The starting design is a 65-residue minibinder whose two helices lie against the bacterial large ribosomal subunit protein uL10. All structures and binding effects here are computed predictions, not experimental measurements.

Target: MNRAQKVEAVQQIGERFGRAAITIATDYRGLNVAEITELRRAIREADGEFLVAKNTLARLAVRDTDAAEIGPLLVGPTGLAFGFSDVVAVAKAVAGFAKEHEALEIKGAVFDGQALSPAQVTQLAAMPSRDELRAKLLALLTTPASMLVRVLAAPAQQMAQVLGARQRQLEEQG

Starting design: DRRERRRRQLEETLIQLFVQLDALLAMRRRVRRSGDEDAQRIVRRLLRQNAQQIIAVMAQLQALQ

Predicted structure:
């Protein structure tokens, strides 16, 4: 790989680290091509991406991202499973595959800047899926619409406070 | 009993935190498109806090097992 190819590879890896809500580091040695293809498909169905990266390139890519805590996990051959939206779904895909294929080893993960051990990745994978959580939310709505509003309003209130504070700062400068 | 009430409370909290996570990730996409670096920094901080809370609730649920 020449220098121009290395620069582009680092940029591509860095873009994924920056966009990911979770990045799971794995050791994929012992998996054959068909098994890796199946793993890629399972992760893609969870709105993620699996990428095999040289550790030197991954270390360069992660330095300026929130995923820098993954550095200690970049030892030996590393496959990176990126989850961009449904954190639980991608964790289920990787942990489920590792359960069926001993050759895949989960080294750990970084979840929005927080390092996770392999045991914590497995615990995350055991959480209810997004669809199950939505179903549990709907089950809590037996009668009053006010309960639904309370559950959904807290994140919106925090976001409105963020956006409102920024707008006020701009007005004060003007 | 008390243990079951505590488990239910933690599960309800976890549902709220994952709902918050979905909303924060949608907001992150919006503020990235806008190029507003101050808003991006605030959303990043909220995402880290959300992840910390999720991890803490997961640990408390495991301690009840």
């Amino acid at each position: 790989m020449n220098r121009a190819q290395k620069v582009e590879a680092v940029q591509q890896i860095g873009e994924r680290f920056g966009r990911a809500a979770i990045t799971i580091a794995t050791d994929y040695r012992g998996l054959n091509v068909a098994e890796i293809t199946e793993l890629r498909r399972a992760i893609r169905e969870a709105d993620g991406e699996f990428l095999v990266a040289k550790n030197t390139l991954a270390r360069l890519a992660v330095r300026d991202t929130d995923a820098a805590e993954i550095g200690p996990l970049l030892v030996g051959p590393t496959g990176l499973a990126f989850g961009f939206s449904d954190v639980v779904a991608v964790a289920k895909a990787v942990a489920g595959f590792a359960k069926e294929h001993e050759a895949l080893e989960i080294k750990g993960a970084v979840f929005d800047g927080q390092a996770l051990s392999p045991a914590q990745v497995t615990q995350l994978a055991a959480m209810p899926s997004r669809d199950e959580l939505r179903a549990k939310l709907l089950a809590l709505l037996t009668t009053p619409a006010s309960m639904l509003v309370r559950v959904l309003a807290a994140p919106a209130q925090q976001m409105a406070q963020v956006l409102g504070a920024r707008q006020r700062q701009l007005e004060e400068q003007g | 009993d008390r243990r079951e009430r505590r488990r239910r409370q933690l599960e309800e909290t976890l549902i709220q935190l994952f709902v918050q996570l979905d909303a924060l990730l949608a907001m992150r996409r919006r503020v990235r498109r806008s190029g507003d670096e101050d808003a991006q920094r605030i959303v990043r901080r909220l995402l880290r806090q959300n992840a910390q809370q999720i991890i803490a609730v997961m640990a408390q649920l495991q301690a009840l097992q």

On the binder's first helix, Ile15 and Phe18 rest against the target's Leu133, while Asp22 forms a salt bridge with the target's Arg130. On its second helix, Ala51, Ile54 and Ile55 gather around the target's Phe111, and Met58 lies beside the target's Met127. Each variant is compared with the reference, the best design so far, initially this one.

## Variant 1: A23V, L24K, D38G

A colleague expects A23V, L24K and D38G together to weaken binding. Do the predictions agree?

Result: No, predicted binding is comparable, and the reference stays. Val23 meets the target's Pro155, where alanine met Met159. Positions 24 and 38 had no steady contact; now Lys24 reaches the target's Gln158 and Gly38 grazes its Arg166. These rearrangements bring no net benefit.

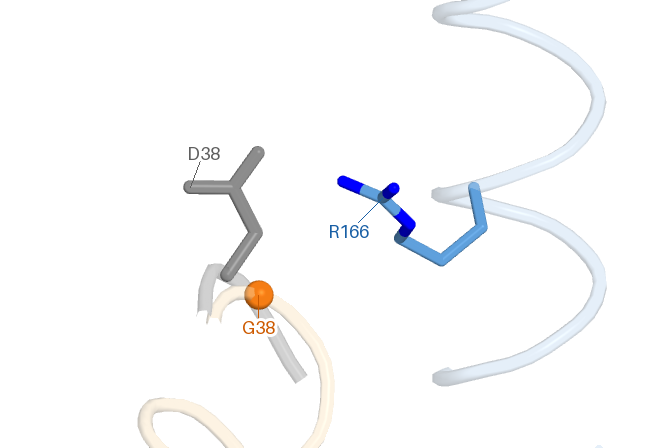
D38G near the target's Arg166, with the old side chain gray, the new one orange and target residues blue, as in all the close-ups. The close-ups each come from a single predicted structure, whose polar contacts are dashed; the text counts only contacts that most of the models share.

## Variant 2: I15D

Would we regret ordering I15D?

Result: Probably; predicted binding gets worse, and the replacement is dropped. Ile15, on the first helix, nestles against the target's Leu133 and Lys136. Aspartate holds neither, the pose shifts, and the binder's Phe18 also leaves Leu133. A short, charged side chain likely cannot supply the hydrocarbon surface this patch needs.

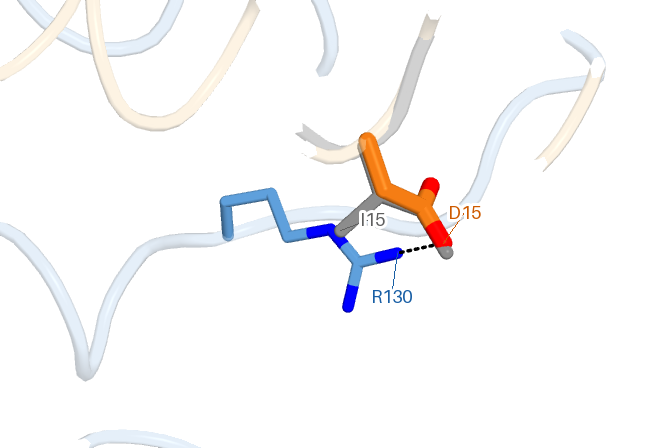
I15D and the target's Arg130, with the old binder laid onto the new pose.

## Variant 3: R32N

True or false: R32N changes predicted binding very little?

Result: True, and the reference is kept. The binder's Arg32 donates a hydrogen bond to the backbone of the target's Gly18, while the shorter asparagine finds no steady partner. That bond appears dispensable, perhaps because water can substitute for it.

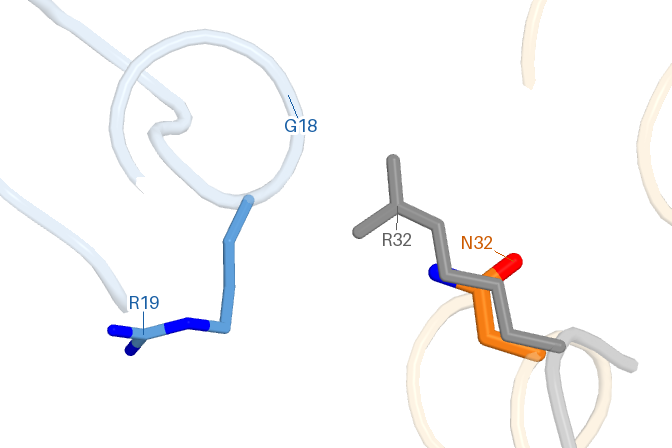
R32N beside the target's Gly18 and Arg19.

## Variant 4: V19E

Is V19E good or bad for predicted binding?

Result: Good, and this becomes the reference. Val19, on the first helix, has no steady target contact, whereas glutamate forms a salt bridge with the target's Arg134. The binder's Phe18 also gains contact with the target's Arg130. The new charge pair plausibly outweighs what is lost, including a hydrogen bond from the binder's Met58 backbone to the target's Gln123.

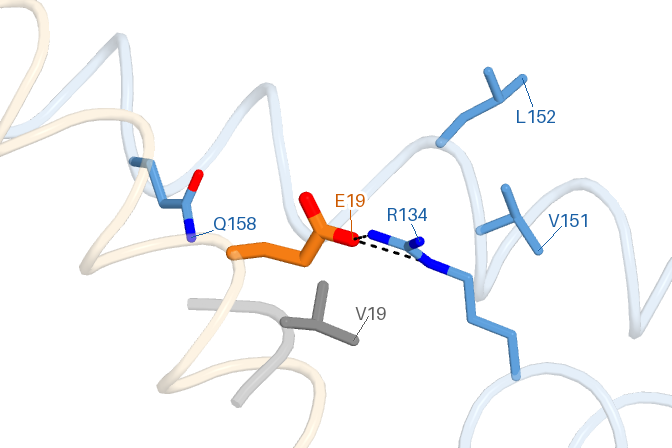
V19E with the target's Arg134, Val151, Leu152 and Gln158.

## Variant 5: A23S

How would you summarise the binding consequence of A23S?

Result: Essentially unaltered predicted binding, so Ala23 stays. In the current reference it only brushes the target's Gln158, and serine makes no steady contact. Adding a hydroxyl at so marginal a position seems to matter little.

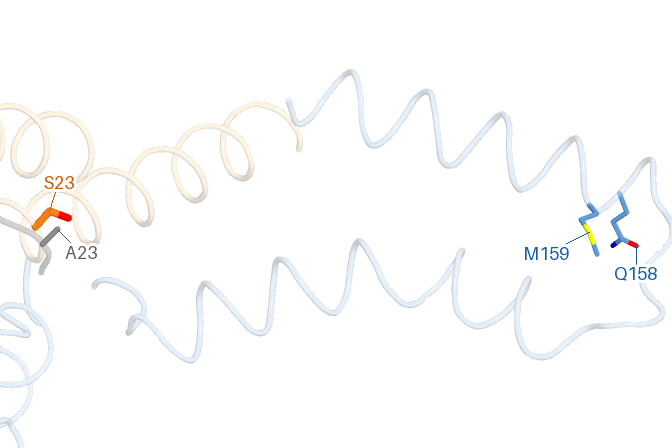
A23S near the target's Gln158 and Met159.

## Variant 6: E19K, L25I, R32K

Is the binder worse than the reference after E19K, L25I and R32K?

Result: Yes, it is predicted to bind far worse, and all three are discarded. Lys19 loses the salt bridge to the target's Arg134. Ile25 only skims the target's Ala21, which leucine sat against, and Lys32 gives up the bond to its Gly18. The pose shifts too. Reversing the charge near an arginine is a natural suspect, although the replacements are not tested separately.

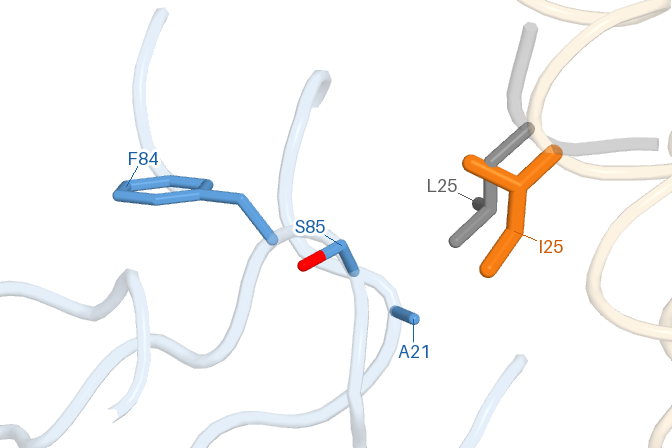
L25I with the target's Ala21, Phe84 and Ser85.

## Variant 7: E12R, D22A, A39H

Suppose a colleague thinks E12R, D22A and A39H together bind more poorly than the reference. Would you agree?

Result: Yes, predicted binding falls, and the reference stands. The binder's Glu12 touches the target's Leu137 and pairs with its Arg150; arginine keeps only a glancing contact with Leu137. Ala22 cannot maintain the bridge to the target's Arg130, and position 39 has no steady contact before or after. The pose moves, plausibly because acidic partners for the target's arginines are gone.

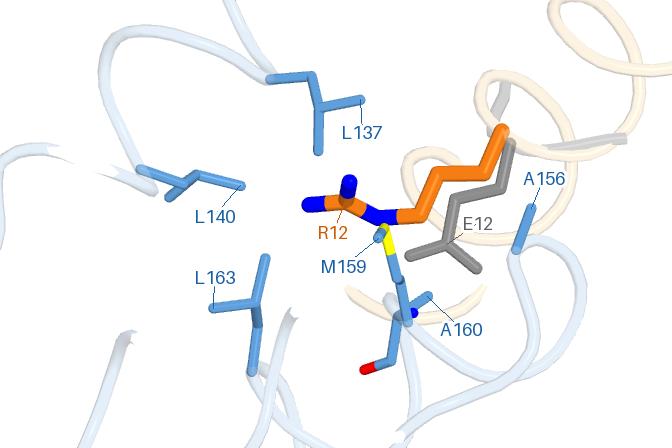
E12R near the target's Leu137 and Leu140, with the old binder laid onto the new pose.

## Variant 8: Q20N

Is Q20N an order we would come to regret?

Result: Probably; predicted binding declines, so Gln20 is retained. This first-helix residue lies against the target's Gln158, with a backbone hydrogen bond between them. Asparagine loses both interactions. It is one carbon shorter and less inclined to form a helix, and either could account for the decline.

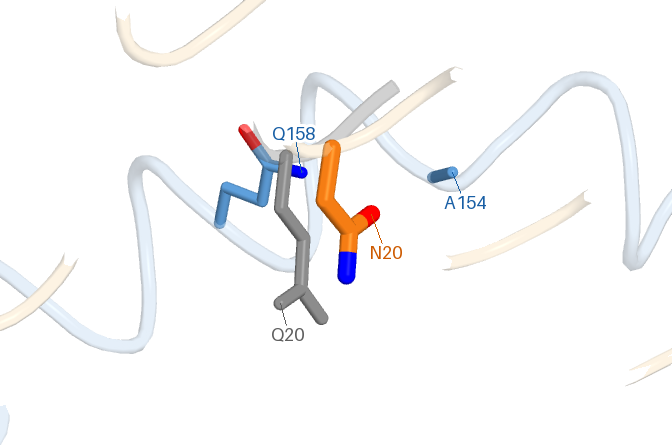
Q20N beside the target's Ala154 and Gln158.

## Variant 9: M58Q

True or false: M58Q makes little difference to predicted binding?

Result: False; it deteriorates greatly, and the variant is rejected. The binder's Met58 fits among the target's Gln120, Gln123, Leu124 and Met127. Glutamine keeps Gln123 and Met127 and even hydrogen-bonds to the Gln123 backbone. A likely cost is placing a polar amide in a partly greasy site, where that bond may not repay the loss of surrounding water.

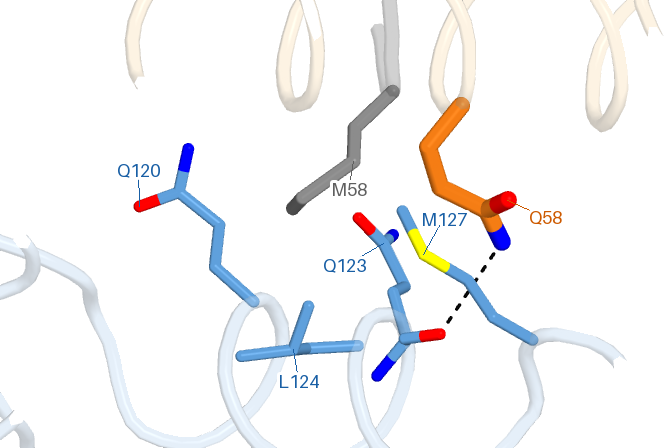
M58Q among the target's Gln120, Gln123, Leu124 and Met127.

## Variant 10: D22Q

Good or bad for binding: D22Q?

Result: Bad, by prediction, and Asp22 remains. Glutamine trades the salt bridge with the target's Arg130 for a hydrogen bond to the backbone of its Ser85, and the binder's Phe18 also loses Arg130. Together with the variant containing D22A, this suggests that negative charge matters here.

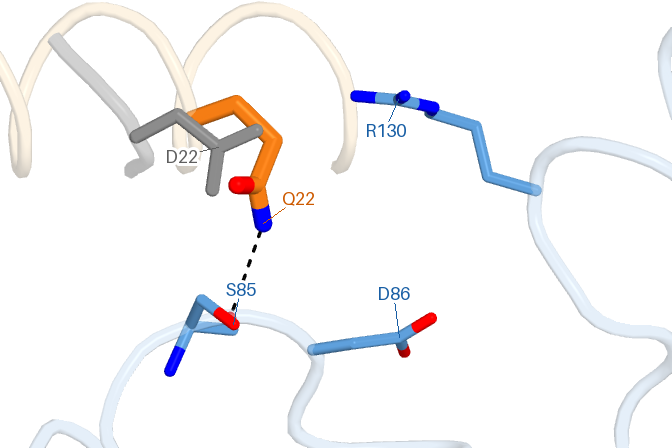
D22Q with the target's Ser85, Asp86 and Arg130.

## Variant 11: F18L, M58A, A59E

What, in brief, do F18L, M58A and A59E do to binding?

Result: They enhance predicted binding, and all three enter the reference. Leu18 keeps phenylalanine's contacts with the target's Val88 and Arg130 but not Leu133. Ala58 retains the target's Gln123 and Met127 while releasing Gln120 and Leu124. Glu59 just reaches Gln123, where alanine had no steady contact.

Elsewhere, the binder's Gln62 gains a hydrogen bond to Gln123. Smaller side chains may let the helices settle better, though no single replacement can take the credit. Since alanine is accepted at 58, glutamine's problem there was more likely polarity than lost contacts.

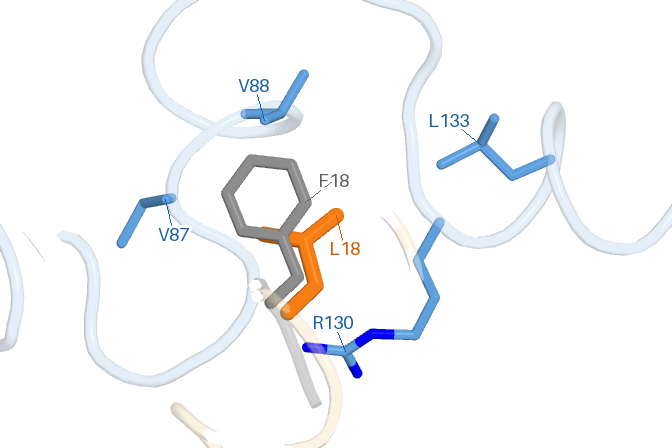
F18L with the target's Val87, Val88, Arg130 and Leu133.

## Variant 12: L14Q, L18Y, L47M

Do L14Q, L18Y and L47M leave us with a worse binder than the reference?

Result: Yes, far worse by prediction, so none is kept. Gln14 still meets the target's Met127 and Leu133, and Met47 its Asp112. Tyr18 keeps leucine's partners, adds the target's Leu133 and hydrogen-bonds to its Pro128 backbone. However, the binder's Leu21 and Leu25 lose the target's Phe111 and Ala21, respectively. The contacts hardly explain so large a drop; polar groups on a hydrophobic surface may contribute.

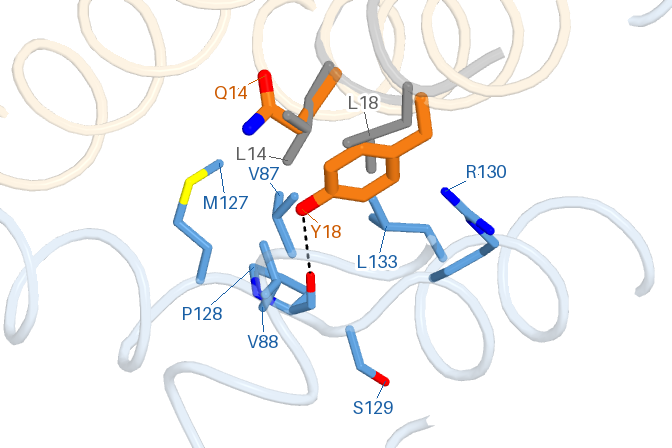
L18Y and L14Q near the target's Val88, Met127, Pro128, Arg130 and Leu133.

## Variant 13: Q16Y, A51I, I55Y

A colleague suspects that Q16Y, A51I and I55Y together bind more poorly. What is your opinion?

Result: The prediction agrees, by a wide margin, and the reference holds. In the reference, Gln16 touches the target's Ala154, Ala51 its Phe111, and Ile55 its Phe111, Gln114 and Leu116. The variant cannot be placed reliably, so its contacts are unknown. Crowding around Phe111 is a reasonable guess, but remains unproven.

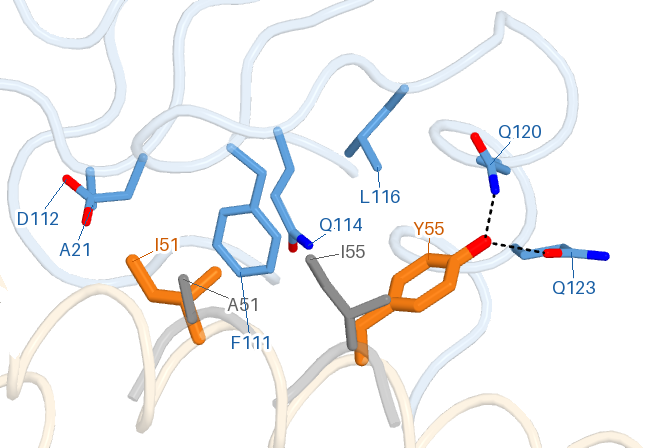
I55Y and A51I near the target's Phe111, Gln114 and Leu116.

## Variant 14: L21H

Would ordering L21H be cause for regret?

Result: No, it improves predicted binding and becomes the reference. The binder's Leu21 lies against the target's Val87 and Phe111. Histidine gives up Val87, keeps Phe111 and adds a hydrogen bond to the target's Asp112. Its ring seems suited to this boundary, offering a flat surface to the aromatic neighbour and a donor to the acidic one.

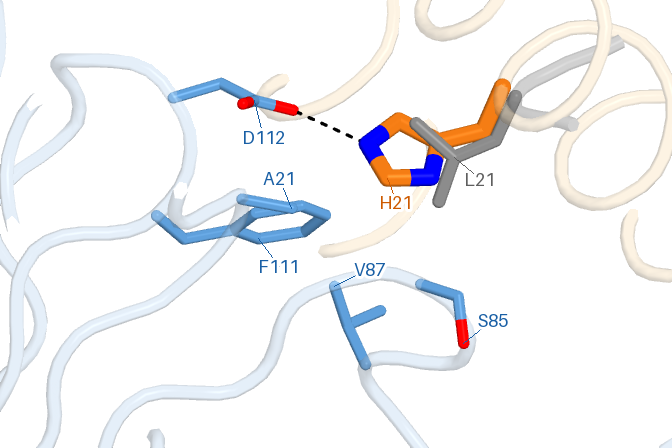
L21H with the target's Val87, Phe111 and Asp112.

## Variant 15: Q52R

True or false: Q52R leaves predicted binding much as it is?

Result: True, so Gln52 stays. This second-helix glutamine hydrogen-bonds to the target's Gln114, whereas arginine simply leans against it. The binder's Leu18 backbone gains a bond to the target's Arg130. Either the changes offset each other or the original bond contributes little.

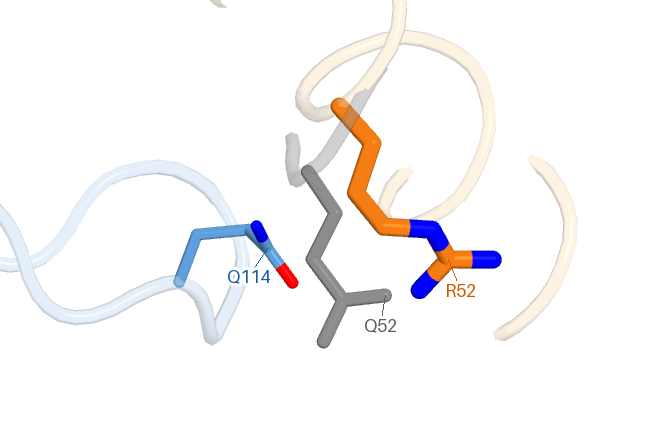
Q52R beside the target's Gln114.

## Variant 16: Q16L, R28K, E59A

Are Q16L, R28K and E59A together good or bad for binding?

Result: Neither, by prediction, and the reference is unchanged. Leu16 reaches the target's Val151, where glutamine has no steady contact in this reference. Lys28 bonds to the target's Gly18 backbone instead of arginine's partner, Arg19. Ala59 remains at the fringe of the target's Gln123, as glutamate was, hinting that Glu59 is not essential.

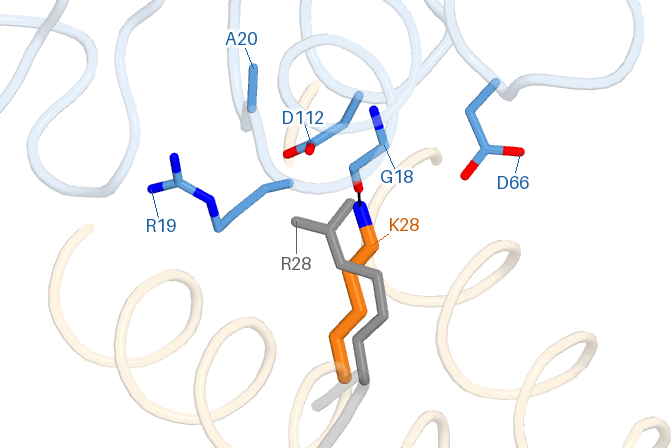
R28K near the target's Gly18, Arg19, Asp66 and Asp112.

## The resulting design

The best design overall is variant 14, carrying F18L, V19E, L21H, M58A and A59E. It is predicted to bind far better than the start, with a confidently modelled interface.

Final design: DRRERRRRQLEETLIQLLEQHDALLAMRRRVRRSGDEDAQRIVRRLLRQNAQQIIAVAEQLQALQ

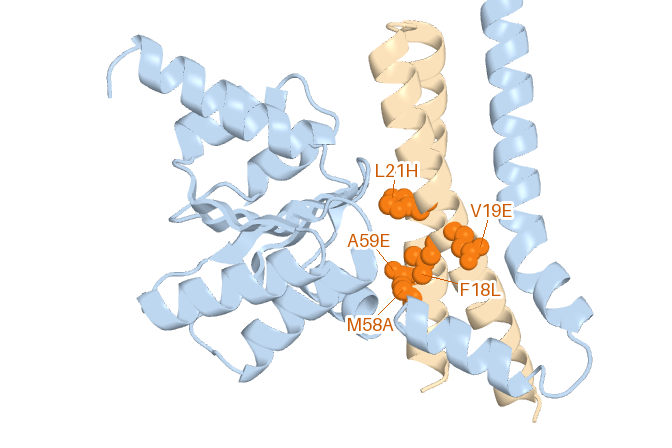
The whole final complex, with the target pale blue, the binder pale orange and side chains that differ from the start as orange spheres.

## What this target wants

The predictions favor a nonpolar face on the binder's first helix: Leu14, Ile15 and Leu18 cover the target's Met127, Leu133 and Val88. Beside it, they favor acids, with the binder's Glu19 facing the target's Arg134 and its Asp22 facing Arg130. Histidine at binder position 21 serves both the target's Phe111 and Asp112.

On the second helix, the favored design keeps Ala51, Ile54 and Ile55 around the target's Phe111, and a nonpolar residue at 58 against its Met127, where alanine suffices in combination. Binder positions 23, 32 and 52 look tolerant of the replacements tried.

The predictions argue against aspartate at binder position 15, asparagine at 20, glutamine at 58 and removing the acids at 19 or 22. Less certainly, because the evidence comes from combined replacements, they discourage polar groups at 14 and 18 and extra bulk at 51 and 55.